Researcher: The target is the major tail shaft protein: MRQKNAKRRHFVAPWTSDDKKPAEEDYLPLAKWIPTIEDDSDEDTDDYGDYAGDGANRTILNGRSEKWNFEGTYDPEDKAQKLIADMKRVTTDDGRKLWHKIIETNGTTVEGVAAAMEIKAGSGDATDYEEFSGHLDYVRTPEVTPSVLK

The starting design is a 71-residue minibinder: SNYSKDQIRQIAWLAFSDRMMARLDSGDEELEAQGIKPGSPAWKAGMRKVMDPIYADQERTHRATEAYLAQ

This is the structural model for those sequences.
């Protein structure tokens, strides 16, 4: 079975501040241990009556909350999983923040700050593989950079 | 060509990410061909051996890019 996200590349890096982007070497692949990473973004829209002066309602896109769900098998020795798993019991908002980079198959790069939420990182299940799952909720609109090799 | 420093970094990163994906795909195929079940301890050990060179490639790519940009 081919996984949907085999063409996208996902990376995470520690966050210290919004103004200090990680070096490329700080980005850790969040990859083959995670067979499912899905875009679960919501768009928030408003309808405007008679705004254009013709009496028609208009839907205007007011904002978008971008969210990526991930699900896979827990490996505490994987660096990206460890970064996220260590956040599970953090009680501060800033302690849940990380940089998230997506590289599309066409080379488009998405880079933003996300909060790691609903983290499940291992269990005491004695019979089989431990779960690793959660979601990355962008705290603001990410930066999108087209590939220079286009 | 007349790329900015940030564009040159992107080019190097894109090339690294392509190599990473190719190695991950081939590593997954190698383990599957051996009958190793995804998620098993053997699978984790096998994929860790795949990931170690990828981390080394990432570091080399970064260092080479910055050395190029410093001249």
């Amino acid at each position: 079975m081919r996984q949907k996200n085999a063409k996208r590349r996902h990376f995470v890096a520690p966050w210290t501040s919004d103004d200090k982007k990680p070096a490329e070497e700080d980005y850790l692949p969040l990859a083959k241990w995670i067979p499912t990473i899905e875009d679960d973004s919501d768009e928030d829209t408003d309808d405007y009556g008679d705004y254009a002066g013709d009496g028609a309602n208009r839907t205007i896109l007011n904002g978008r909350s971008e969210k990526w769900n991930f699900e896979g098998t827990y490996d505490p020795e994987d660096k990206a999983q460890k970064l996220i798993a260590d956040m599970k019991r953090v009680t501060t908002d800033d302690g849940r923040k990380l940089w998230h980079k997506i590289i599309e198959t066409n080379g488009t790069t998405v880079e933003g700050v996300a909060a790691a939420m609903e983290i499940k990182a291992g269990s005491g299940d004695a019979t089989d593989y431990e779960e690793f799952s959660g979601h990355l909720d962008y705290v603001r609109t990410p930066e999108v950079t087209p590939s220079v090799l286009k | 060509s007349n790329y900015s420093k940030d564009q040159i970094r992107q080019i190097a990163w894109l090339a690294f990410s392509d190599r990473m994906m190719a190695r991950l795909d081939s590593g997954d195929e190698e383990l599957e061909a051996q009958g190793i079940k995804p998620g098993s301890p053997a699978w984790k050990a096998g994929m860790r051996k795949v990931m170690d060179p990828i981390y080394a490639d990432q570091e080399r790519t970064h260092r080479a890019t910055e050395a190029y940009l410093a001249q």

How does it sit?

Modeller: All structures and binding outcomes here are computational estimates, and none has been measured. The binder's first helix lays W13 against target F11, Y27 and I103, pairs D18 with target R9, and hydrogen-bonds through Q10 to the backbone near the target's C-terminus. The second helix rests on target P29, K32 and W33, with binder R48 forming salt bridges to target D75 and E77.

Researcher: In the first round, is predicted binding lower or higher after I11L/Q58M?

Modeller: Neither; essentially the same, so the starting design stays. Leucine keeps isoleucine's contacts with target V148 and L149. Methionine gives up Q58's hydrogen bonds to the backbone of target E24 and Y27, yet the pair shows no net cost.

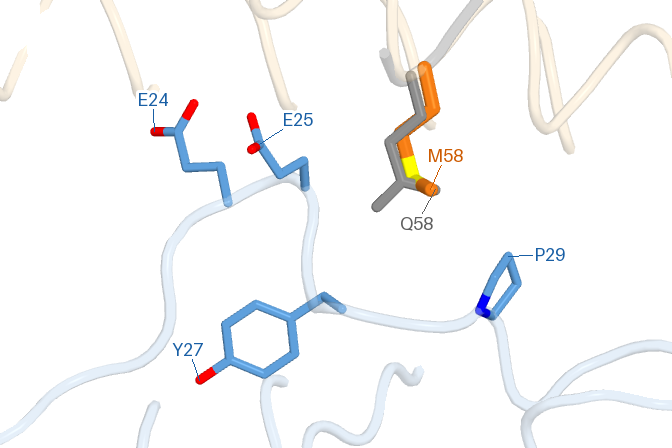
Q58M beside target E24, E25, Y27 and P29, with the old side chain gray, the new one orange and target residues blue. Here and below, any dashes link polar atoms that lie close in one sampled model; a bond that most other predictions lack is treated as absent in the text.

Researcher: Evaluate K44M: better binder, worse binder, or equivalent?

Modeller: A better binder, as predicted, and now the best design so far. In the second helix, methionine loses lysine's hydrogen bond to the backbone of target Y74 but still lies against target D75. An uncharged chain may be cheaper to bury here.

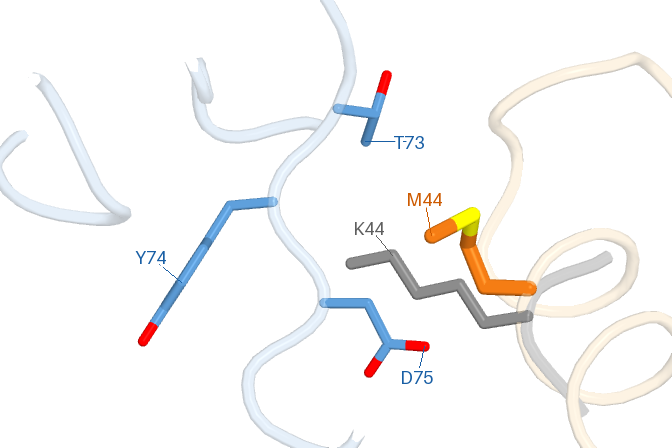
K44M beside target T73, Y74 and D75.

Researcher: Tell me what S17Q does to affinity for the target.

Modeller: It lowers predicted affinity sharply. This first-helix serine hydrogen-bonds to target R9. Glutamine instead presses against target R9 and I103, while binder Y3, L14 and F16 lose contacts, suggesting that the longer chain displaces the helix.

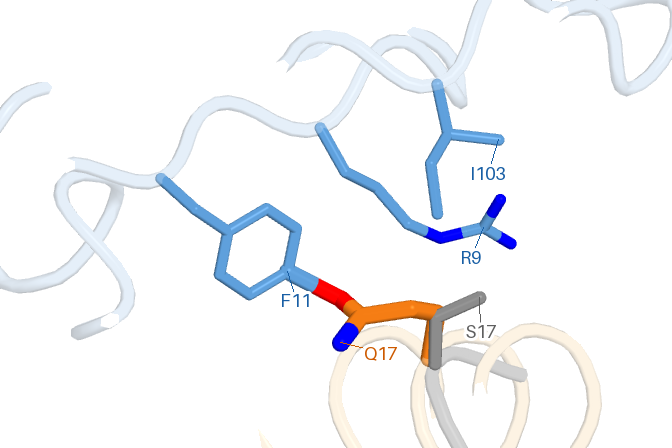
S17Q beside target R9, F11 and I103.

Researcher: In which direction does Y3W/K37Y push binding?

Modeller: Downward, in the prediction. Both are loop positions. Tryptophan only grazes target V148, where tyrosine sat firmly, and position 37 loses its faint contact with target Y129. Either swap could be responsible.

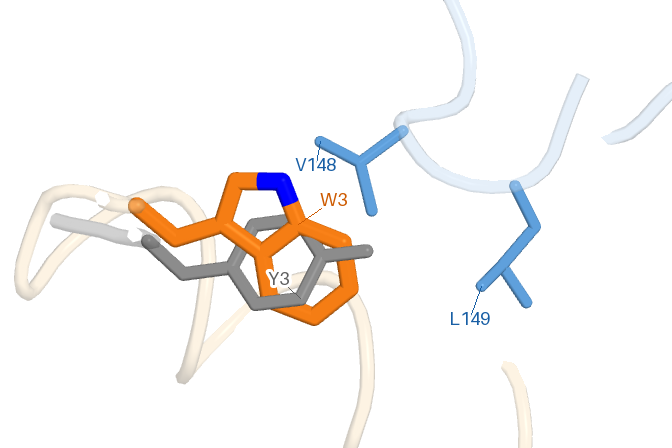
Y3W beside target V148 and L149.

Researcher: Is binding lower or higher after Q10E?

Modeller: Predicted to be lower. Glutamine hydrogen-bonds to the backbone of target P146 and V148, whereas glutamate merely brushes target E24 and T109. The likely problem is that glutamate cannot donate a hydrogen bond to a backbone carbonyl.

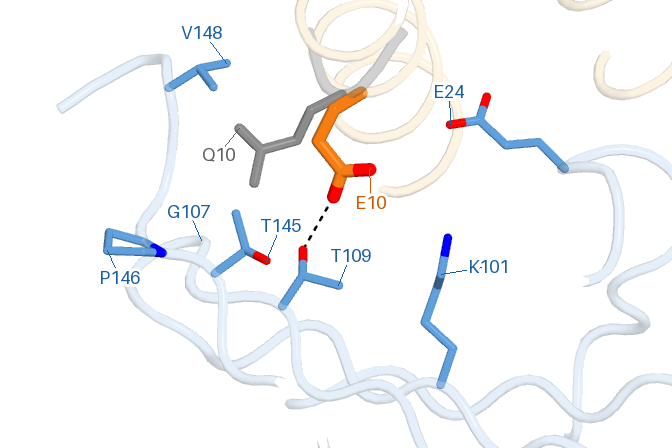
Q10E among target residues including E24, T109, P146 and V148.

Researcher: Does H62N make a better, worse or equivalent binder?

Modeller: Equivalent, as modelled, so it is not kept. This second-helix position shifts its contact from target E25 to E24. Binder Q58 loses a hydrogen bond to the target backbone while binder Q10 gains one to target T109, so the changes may cancel.

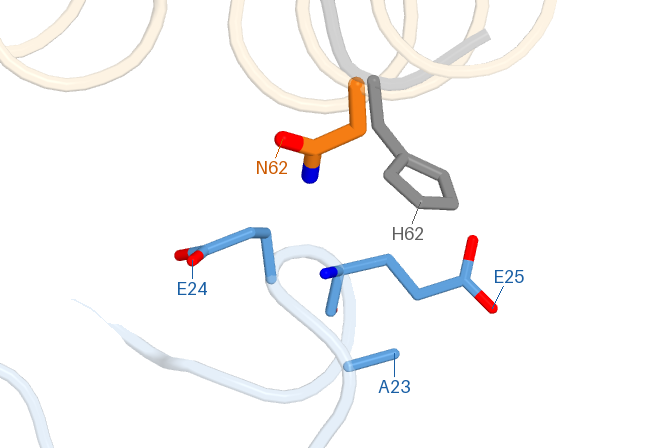
H62N beside target A23, E24 and E25.

Researcher: What does L24V do to affinity?

Modeller: It lowers the computed affinity. Leucine reaches from the first helix to target K32, while the shorter valine makes no lasting contact. Binder F16, Y55 and Q58 lose contacts too. Lost reach and valine's poorer fit in helices could both contribute.

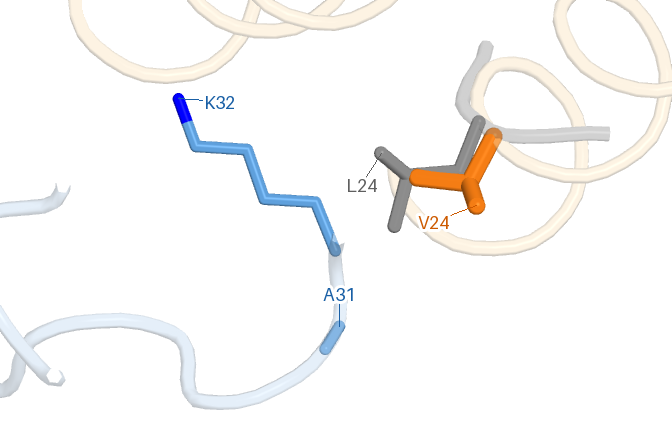
L24V beside target A31 and K32.

Researcher: Which way does D25Y/M47D push binding?

Modeller: Downward, by prediction, despite new polar contacts. Position 25, previously free of the target, hydrogen-bonds to the backbone of target N5. Position 47 adds a salt bridge to its contact with target K32, but binder L24 loses hold of that lysine. Burying aspartate may be costly, though this round cannot separate the swaps.

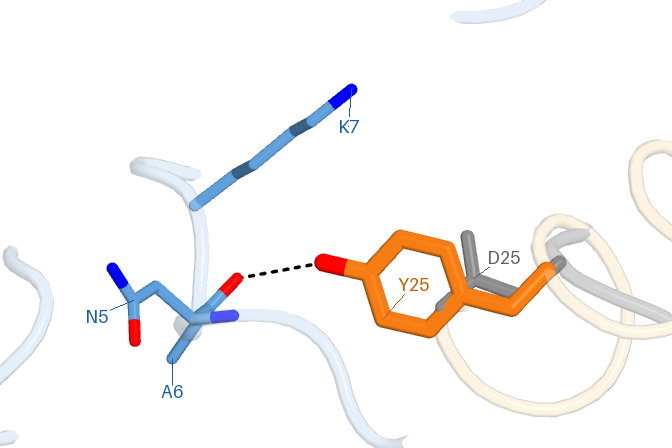
D25Y beside target N5, A6 and K7.

Researcher: Is binding lower or higher after W13H/R48L?

Modeller: Neither; it is predicted to be essentially the same. Histidine loses tryptophan's contacts with target Y27 and I103 but hydrogen-bonds to target K101. Leucine trades arginine's salt bridges for contact with target W33, staying against target E77. Gains may offset losses, and the best design so far still carries only K44M.

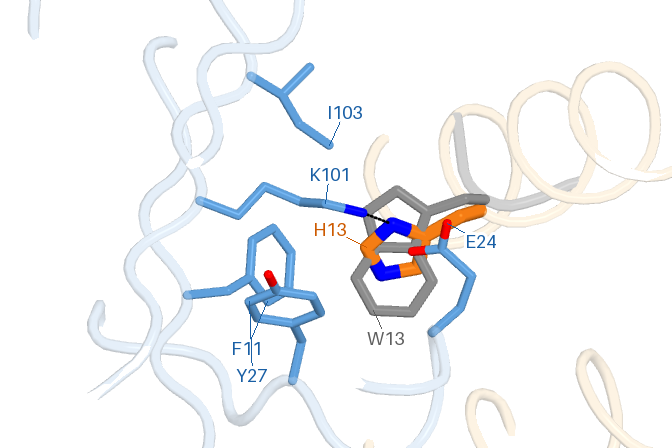
W13H beside target F11, E24, Y27, K101 and I103.

Researcher: Evaluate I11L/S17D: better, worse or equivalent?

Modeller: A far worse binder, in the prediction. Leucine keeps target V148 and adds target L149, while aspartate replaces serine's hydrogen bond to target R9 with a salt bridge. Binder Y3, L14 and F16 lose the same contacts as with S17Q, which hints at crowding, although S17D is not tested alone.

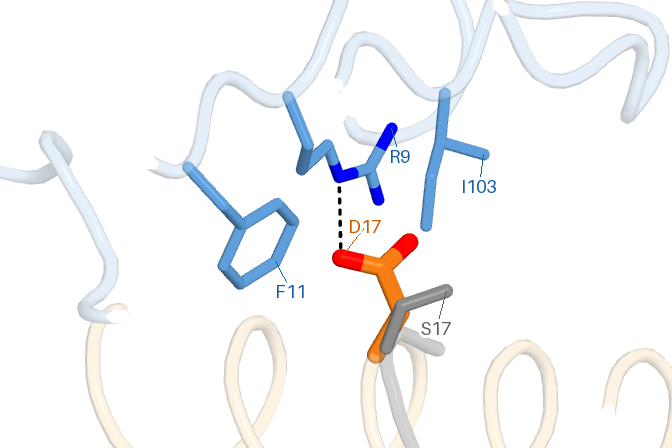
S17D beside target R9, F11 and I103.

Researcher: Tell me what W13F does to affinity.

Modeller: It raises predicted affinity and joins K44M in the best design so far. Phenylalanine lets go of target Y27 but keeps target F11, E24, K101 and I103. A compact, nonpolar ring may fit this patch more comfortably, though the contacts alone do not explain the gain.

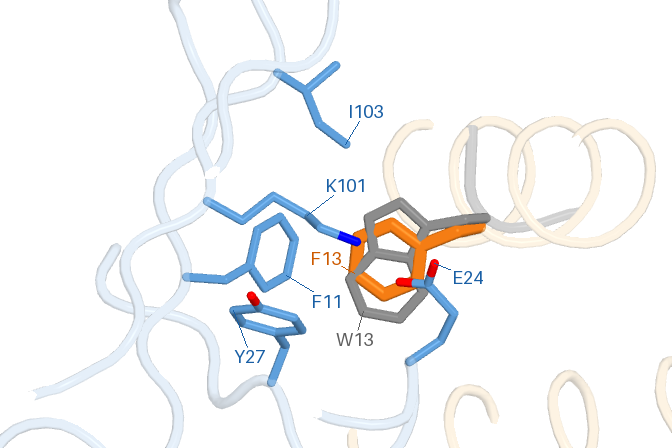
W13F beside target F11, E24, Y27, K101 and I103.

Researcher: In which direction does G39P push binding?

Modeller: Nowhere; modelled binding stays put, as does the best design so far. Proline settles against target T73, which the loop glycine only skims, but binder D28 loses a salt bridge to target K32.

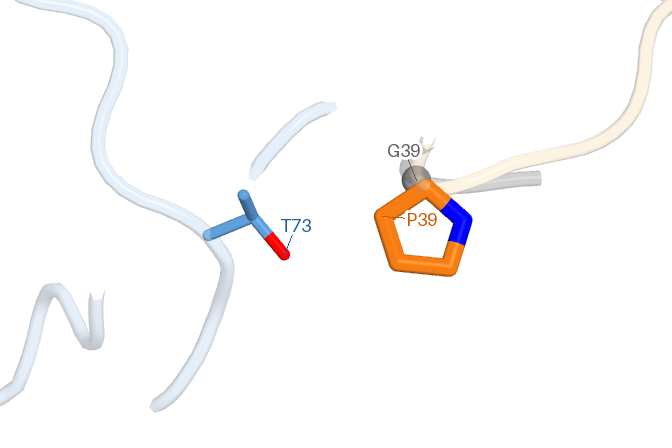
G39P beside target T73.

Researcher: Is binding lower or higher after S17L/L24I?

Modeller: Much lower, as computed. Leucine at 17 touches target R9, F11 and I103 without serine's hydrogen bond, and position 24 moves from target K32 to R8. Binder D18 and D28 lose their salt bridges. Both positions have already proved sensitive, so either swap could contribute.

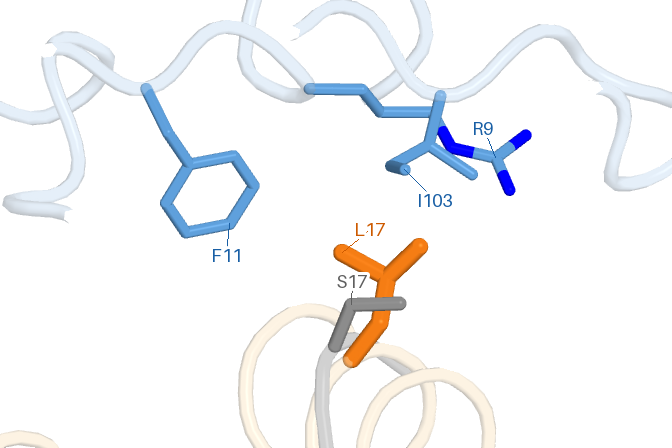
S17L beside target R9, F11 and I103.

Researcher: Is M20W a better, worse or equivalent binder?

Modeller: Predicted to be far worse. This first-helix methionine lies against target F11 and P29, and tryptophan adds target R9 and A31. The extra contacts do not explain the drop; perhaps a bulky, rigid ring fits poorly where a flexible chain can adapt.

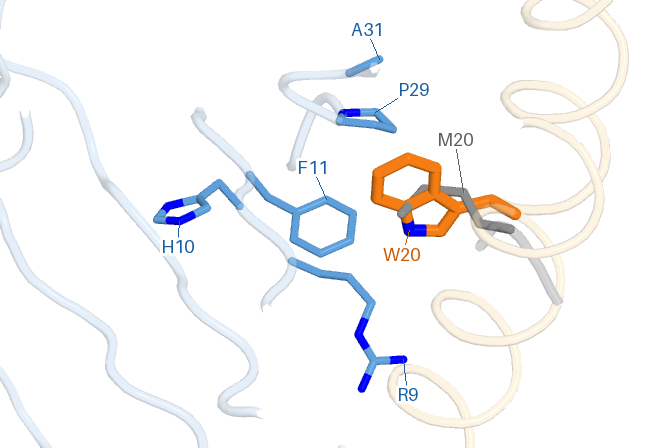
M20W beside target R9, H10, F11, P29 and A31.

Researcher: What does E59R do to affinity?

Modeller: It leaves expected affinity about unchanged, so the best design so far stands. This second-helix glutamate sits at the fringe of target E25, and arginine comes near target K79, possibly exchanging one like-charge neighbour for another.

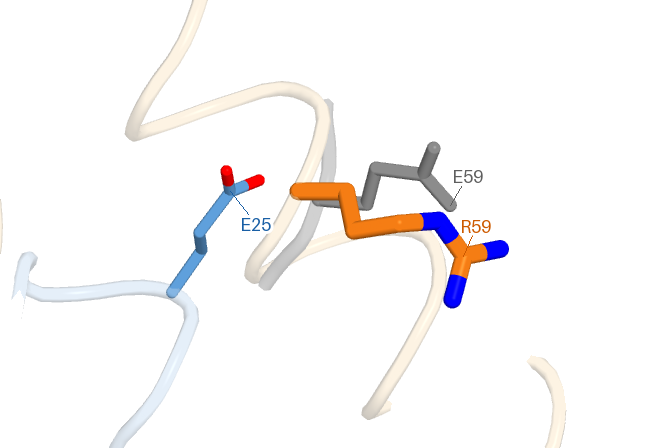
E59R beside target E25.

Researcher: Which way does S4T push binding?

Modeller: Nowhere, by prediction, and serine stays. Neither residue makes lasting contact with the target from this loop position.

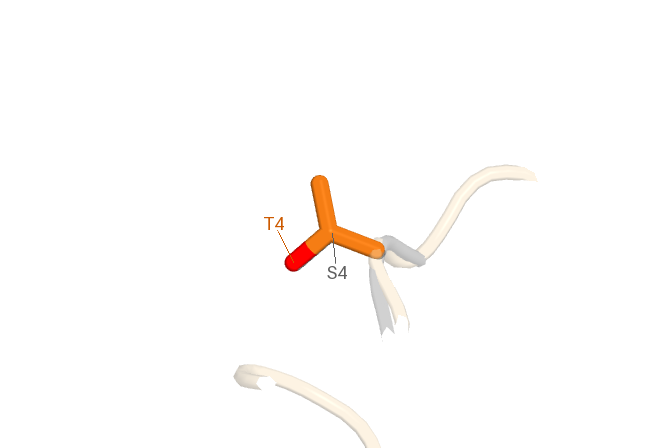
S4T, with no target residue close enough to be drawn.

Researcher: Is binding lower or higher after G39P/E59R?

Modeller: Higher, as predicted, and both swaps enter the best design so far. Proline now meets target Y129 as well as T73, while arginine, like glutamate, only grazes target E25. Binder Q10, M20 and L24 gain contacts, though D28 loses its salt bridge. Neither swap helps alone, so together they may seat the binder a little differently.

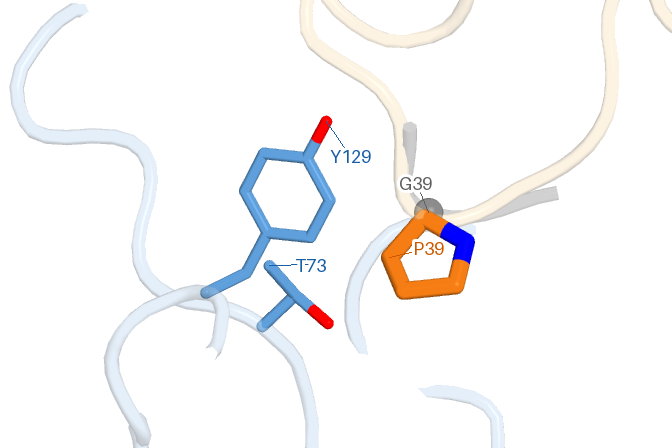
G39P beside target T73 and Y129.

Researcher: Evaluate D28S: better, worse or equivalent?

Modeller: Equivalent in the prediction, so it is not kept. Aspartate at this first-helix position now makes only glancing contact with target K32, and serine does the same.

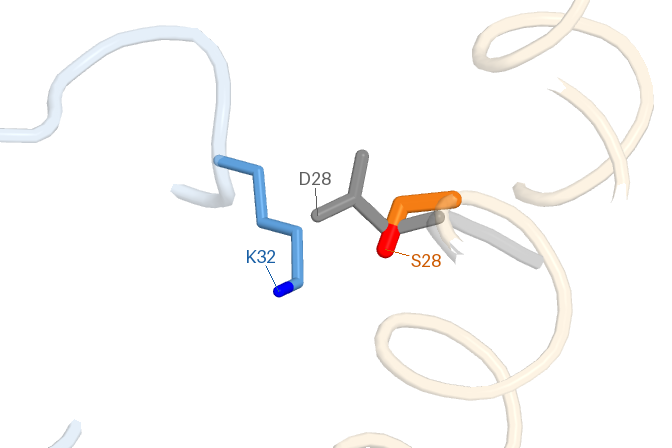
D28S beside target K32.

Researcher: Tell me what Q7Y/D28T does to affinity.

Modeller: It lowers modelled affinity. Position 7 still rests on target V148, and position 28 still skims target K32. However, binder Y3 loses target V148, binder L24 loses target A31, and binder Q10 loses its hydrogen bond to the backbone of target T145. These indirect losses may matter, but cannot be assigned to either swap.

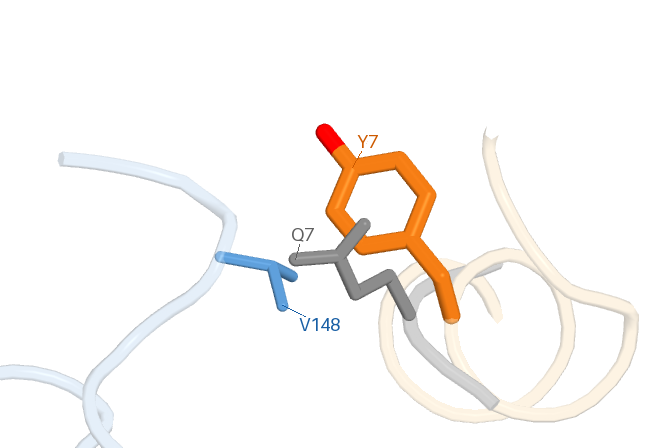
Q7Y beside target V148.

Researcher: Which design is best overall?

Modeller: The one carrying W13F/G39P/K44M/E59R, predicted to bind far better than the start, with a confidently modelled interface: SNYSKDQIRQIAFLAFSDRMMARLDSGDEELEAQGIKPPSPAWMAGMRKVMDPIYADQRRTHRATEAYLAQ

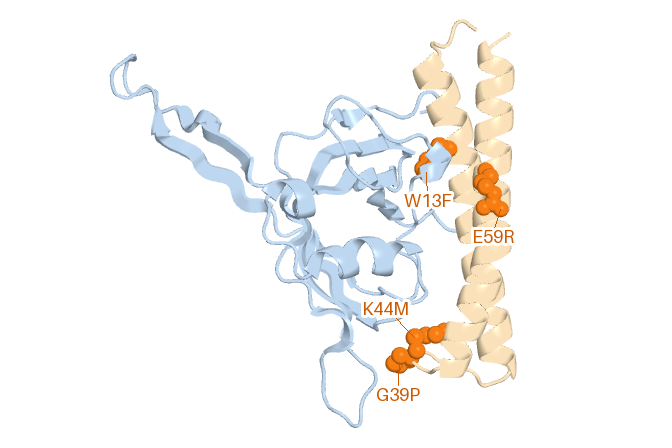
The whole final complex, with the target pale blue, the binder pale orange and side chains that differ from the start as orange spheres.

Researcher: What does this target want from a binder?

Modeller: On the binder's first helix, the predictions favor a hydrogen-bond donor at Q10 for the target backbone, a compact aromatic at F13 against target F11 and I103, and a small serine at 17 beside target R9, which also pairs with binder D18. They favor flexible M20 over target F11 and P29, and leucine at 24 reaching target K32.

On the second helix, they favor methionine over lysine at 44, which joins binder W43, M47 and M51 around target W33. Binder R48 and Q58 supply polar contacts, though each is replaced without net cost in a paired swap. Binder P39 and R59 help only together.

The predictions argue against a negative charge at 10, valine at 24 and, most strongly, added bulk at 17 or 20, where every variant tried fares far worse despite touching more of the target.